# Reading a nanobody interface, one edit at a time

Our target is a putative phage metallopeptidase domain-containing protein, possibly one domain of it: MRYEHAPDIQQRVLKIARVLRMDYVNPARVICIRSYGSTARALARIWAFPKIFQVALNFKPYYIIEVISHLFDRLDEVEQDKTLIHELLHVPKTFSGGLVPHAYFDKRIDRKTVEELYRRYISQIHAESG

Our starting binder is a nanobody: QVQLQESGGGLVQPGGSLRLSCAASGFTPNILFDSWVRQAPGEGREWVSDIRYRDDKTFYADSVKGRFTIARDNVKNTLYLLMDSLKSDDTAVYYCARASISQDGGREVDIHWGQGTQVTVSS

This is the structural model for those sequences.
Amino acid sequence: MRYEHAPDIQQRVLKIARVLRMDYVNPARVICIRSYGSTARALARIWAFPKIFQVALNFKPYYIIEVISHLFDRLDEVEQDKTLIHELLHVPKTFSGGLVPHAYFDKRIDRKTVEELYRRYISQIHAESG
Amino acid sequence: QVQLQESGGGLVQPGGSLRLSCAASGFTPNILFDSWVRQAPGEGREWVSDIRYRDDKTFYADSVKGRFTIARDNVKNTLYLLMDSLKSDDTAVYYCARASISQDGGREVDIHWGQGTQVTVSS
């Protein structure tokens, strides 16, 4: 298992968050990592920073978005963007270091929600460039 | 759910060729990749090749690039691995796998595995 900072993913995540108006996402405290040799069966993962560690180590909340290289890097750009949008949906508006689960009261992190946000994202970036 | 069944393994001399087949039955929505993965005795699983479902783009591990070819027959719903210039290091159980996006949570990956077929390269 090997981890590297992913500056390419970092720039894409920050762009997505800006365009989709996720203003609660602190760009200095979302760190993007690429993993190699993972046995995980996921395109990406998001890692919380639990409050017990925040208190014990005197840190503010952070999030780590990990892309699983052998799966994520082989996706086309559309599926890559949808994957990054999905991981960002797990970041709560409080930016607390906790994670929003897939079902939370009347909210769902599901395929339909991700596809709606992707359409919104693409529509917005075309308006900005054109 | 999909069921995957490999065939075509066997014993072959170095420099020889084999063609593996993986028959898929059942339904899988939102397929991302069909893959070949191998496992040598006493080792972990090693990714060999992917074919991306949407556009048939192919990807290979450096250890097999130029010697192996992945292909998919959509009419027969069958995945192939053509292995040429086989070496003793290619000896392994070969599995086919199908990766799809999970229906329940959005972007999680469901992996369906075949049973495996043994390839032995020995002089």

Let's look at the site, numbering each chain sequentially rather than by an antibody scheme. The target's R74, L75 and D76 mainly face the binder's CDR1 and CDR2 loops. CDR3 lies along the target's helical residues E79, K82, T83 and H86, and reaches its loop residues R41, L43 and H102.

Every structure and outcome here is computed, with binding judged from modelled complexes rather than measured. Each candidate makes one edit to the best design so far, which we call the reference.

## 1. R107K

We begin in CDR3 with R107K, which is predicted to bind about as well as the reference. Arginine forms a salt bridge with the target's E79, hydrogen-bonds to T83 and lies against K82 and H86. Lysine keeps only H86 of these and adds a backbone hydrogen bond with the target's L43. Meanwhile, binder R54 picks up E79, perhaps compensating, though it also nears the like charge of K82. We keep R107.

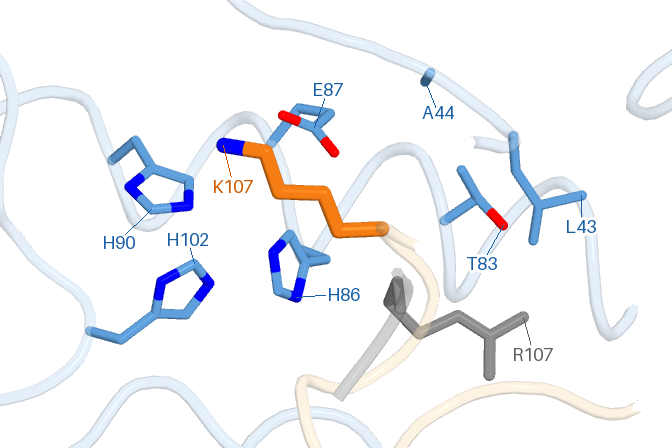
R107K, with the old side chain in gray, the new one in orange and target residues, including L43, T83 and H86, in blue. These views use one predicted model apiece and draw its polar contacts as dashes; the text goes by what most predictions agree on, which may be fewer bonds.

## 2. R52F

R52F, in CDR2, is expected to be a weaker binder. Arginine hydrogen-bonds to the backbone of the target's R74 and rests against D76. With phenylalanine, the complex cannot be modelled reliably, so we can only infer that the lost hydrogen bond donor matters. R52 stays.

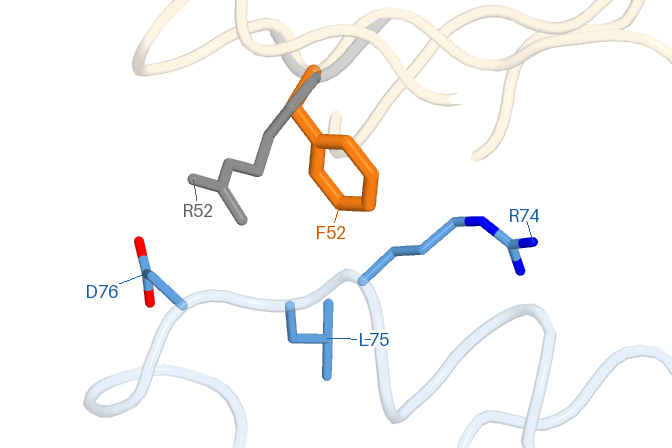
R52F laid onto the earlier design's pose, beside target residues R74, L75 and D76.

## 3. I101L

With I101L in CDR3, the nanobody is predicted to bind better. Isoleucine only grazes the target's E79, and leucine brushes both E79 and L43. Nearby, binder R107 gains a backbone hydrogen bond with L43, so moving the side chain's branch point may help the loop settle. This candidate becomes the reference.

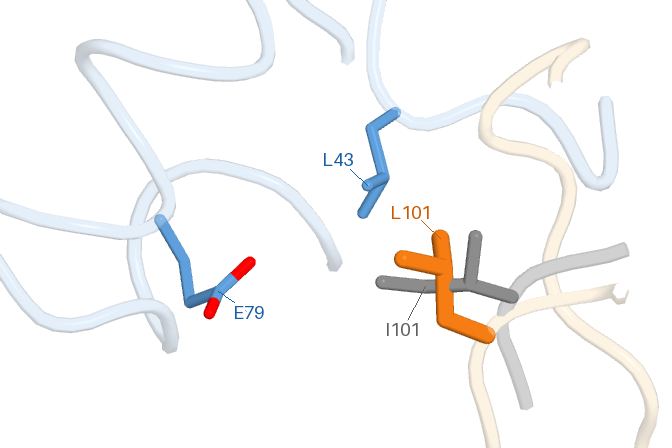
I101L, with target residues L43 and E79.

## 4. R107W

The prediction for R107W is worse binding. In the reference, this CDR3 arginine engages the target's L43, E79, K82, T83 and H86, while the tryptophan variant finds no dependable placement. A rigid, neutral ring cannot replace the salt bridge to E79 and may also be too bulky. We set it aside.

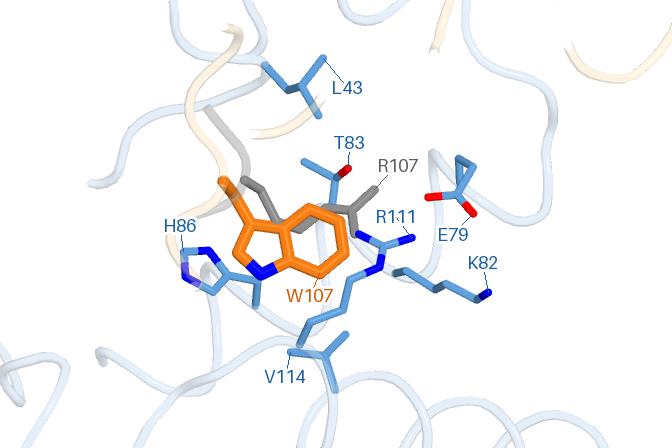
R107W, among target residues including L43, E79, K82, T83 and H86.

## 5. I31T

Over in CDR1, I31T leaves predicted binding essentially unchanged. Neither isoleucine nor the smaller, more polar threonine holds a lasting contact with the target, which probably explains the indifference. The reference keeps I31.

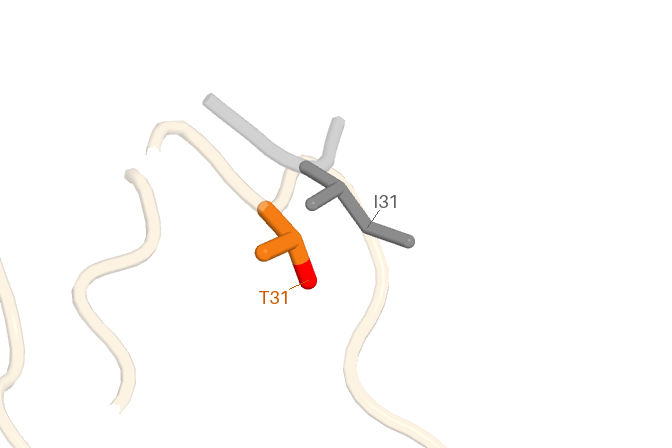
I31T, with no target residue close enough to be drawn.

## 6. F59W

F59W, in CDR2, is expected to be neither a stronger nor a weaker binder. Both rings sit against the target's R74. Aromatic faces suit arginine's flat, charged tip, and phenylalanine apparently offers enough surface already. We stay with F59.

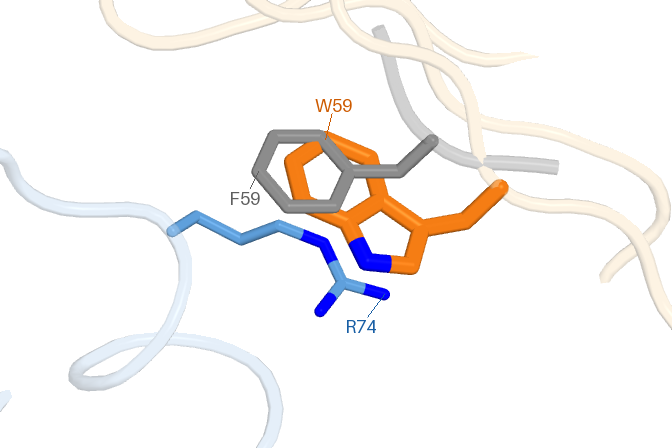
F59W, beside target residue R74.

## 7. R52E

Next comes R52E, which is predicted to bind far worse. The reference's arginine hydrogen-bonds to the target backbone at R74 and L75 and lies along L75 and D76. The variant yields no trustworthy arrangement, but chemistry suggests a reason: glutamate cannot donate those bonds, and its negative charge would face D76. The edit is dropped.

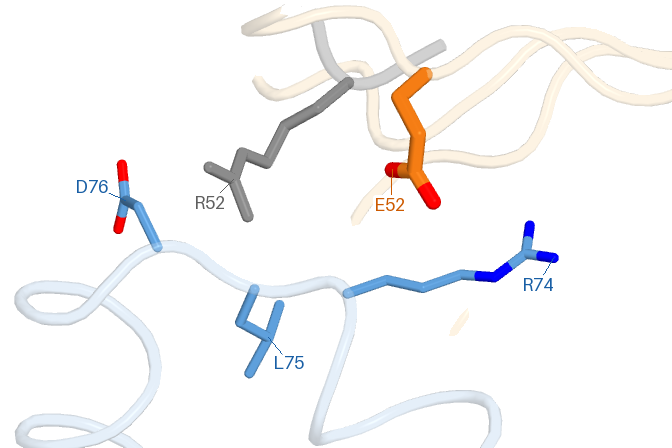
R52E, with target residues R74, L75 and D76.

## 8. G106H

G106H, in CDR3, is expected to make a stronger binder. Glycine, having no side chain, only skims the target's H86 and H102. Histidine settles against H102, plausibly covering surface that was going unused. We carry H106 forward alongside L101.

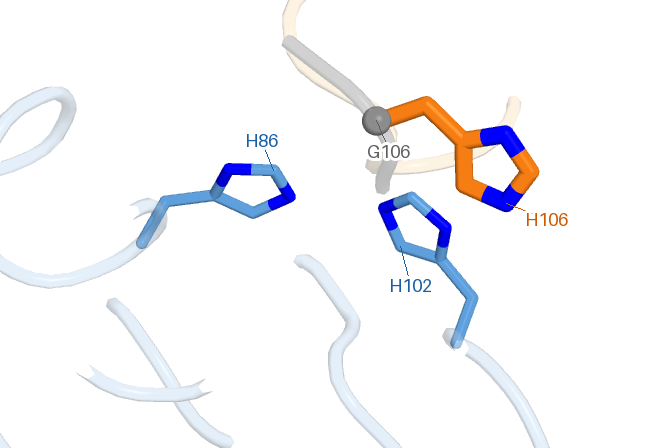
G106H, with target residues H86 and H102.

## 9. H106K

At the same position, H106K is predicted to bind on a par with the reference. Lysine leans on the target's H102, as histidine does. That suggests the benefit over glycine comes from reaching H102, with no special need for a ring. H106 remains.

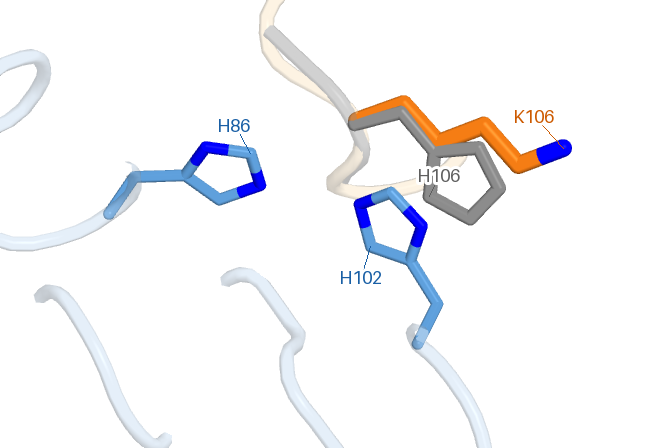
H106K, beside target residues H86 and H102.

## 10. I111F

Further along CDR3, I111F is predicted to bind better. Isoleucine has no persistent partner on the target, whereas phenylalanine reaches its L71, a natural hydrophobic match. The backbones of binder G105 and V109 also gain hydrogen bonds to the target's H86 and R41, respectively, so the ring may help seat the whole loop. This is our new reference.

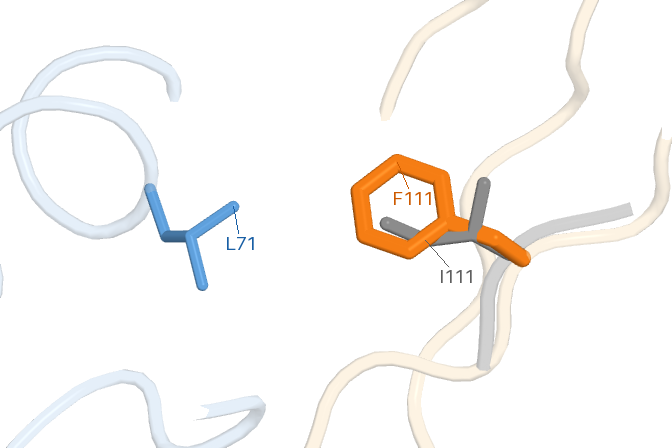
I111F, with target residue L71.

## 11. R107N

R107N is expected to give a weaker binder. Asparagine keeps the backbone bond with the target's L43, still touches T83 and H86, and adds a hydrogen bond to E87. But it gives up E79 and K82, and binder G105 loses its bond to H86. Since lysine is tolerated and tryptophan is not, we can infer a preference for a long, positive side chain. We retain arginine.

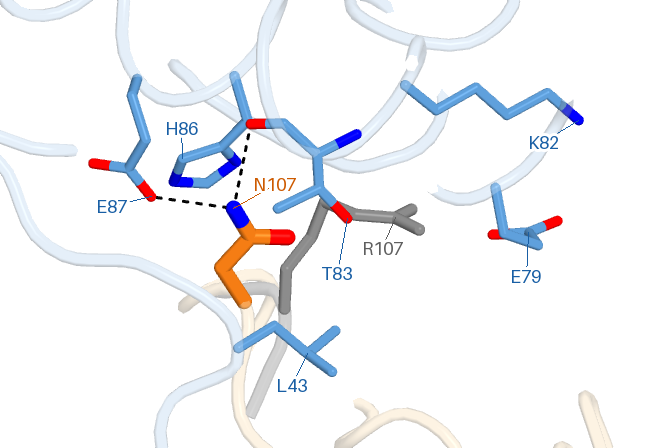
R107N, with target residues L43, E79, K82, T83, H86 and E87.

## 12. R54Y

In CDR2, R54Y makes little difference to predicted binding. Arginine forms salt bridges with the target's D76 and E79, while tyrosine simply rests on D76. The neighbours adjust: binder R52 trades its backbone partners, the target's R74 and L75, for D73, and lies against R74 as binder W47 leaves it. The salt bridges seem dispensable, but the reference stands.

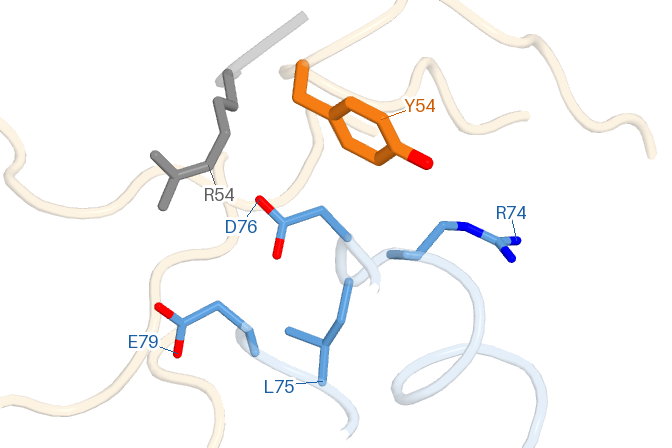
R54Y, with target residues R74, L75, D76 and E79.

## 13. L32P

With L32P in CDR1, we have a candidate predicted to bind far worse. Proline touches the target's L75 as leucine does, and binder L101 comes into closer contact with the target's E79. However, binder W47 loses the target's R74, and R52 loses its bond to that residue's backbone. R54Y shows those losses too, without a penalty, so the contacts don't explain the drop. Proline's constrained backbone may distort the loop. L32 stays.

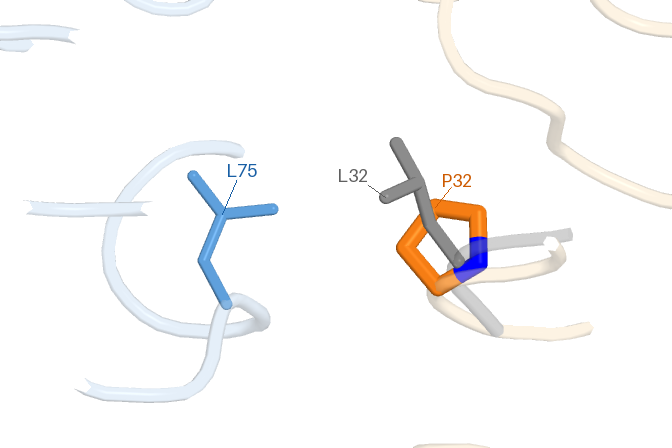
L32P, beside target residue L75.

## 14. R54S

R54S is expected to be a stronger binder. Serine replaces the salt bridges to the target's D76 and E79 with a hydrogen bond to D76, and binder E108 gains contact with the target's R41. Exposed salt bridges often earn little once the cost of shedding water is paid. A small polar group may fit here more easily than either arginine or tyrosine. We adopt the edit.

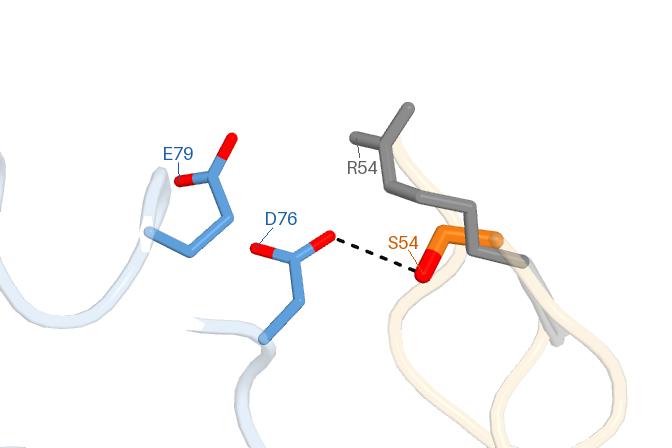
R54S, with target residues D76 and E79.

## 15. R52Y

For R52Y, the prediction is a far weaker binder. Arginine still bonds to the target backbone at R74 and L75, next to D76, and the tyrosine variant has no reliable placement to compare. Its hydroxyl can donate a hydrogen bond, but presumably cannot reproduce arginine's geometry or charge. We keep R52.

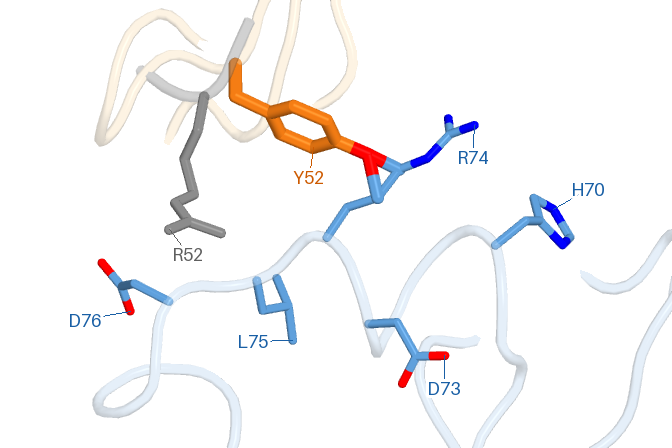
R52Y, with target residues H70, D73, R74, L75 and D76.

## What this target wants

The best design overall carries R54S, I101L, G106H and I111F. It has a confidently modelled interface and is predicted to bind far better than the start.

Here is its sequence: QVQLQESGGGLVQPGGSLRLSCAASGFTPNILFDSWVRQAPGEGREWVSDIRYSDDKTFYADSVKGRFTIARDNVKNTLYLLMDSLKSDDTAVYYCARASLSQDGHREVDFHWGQGTQVTVSS

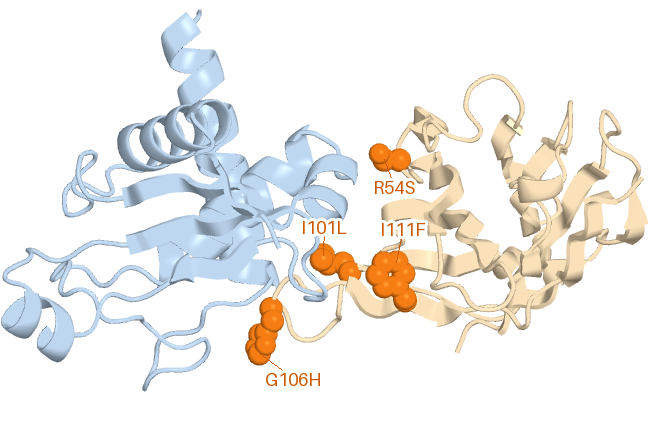
The whole final complex, with the target in pale blue, the binder in pale orange and side chains that differ from the start as orange spheres.

So what do the predictions favor? Around the target's R74 to D76, they favor arginine at binder position 52, donating hydrogen bonds to the backbone, with leucine at 32 against L75 and a small polar residue at 54 beside D76. Binder F33, W47 and F59 surround R74 with aromatic surface while D50 supplies a salt bridge, though of these we have varied only F59.

Along CDR3, they favor a long, positive side chain at 107, near the target's E79 and H86. They also prefer leucine to isoleucine at 101, a side chain at 106 that reaches the target's H102, and phenylalanine at 111 against its L71. In the final model, binder V109 pairs with the backbone of the target's R41, while E108 and D110 meet its charge.

The predictions argue against aromatic or acidic residues at 52, neutral replacements at 107 and proline at 32. They also caution us against valuing every charge alike: positive charge appears to matter at 52 and 107, while at 54 a modest serine is predicted to serve better.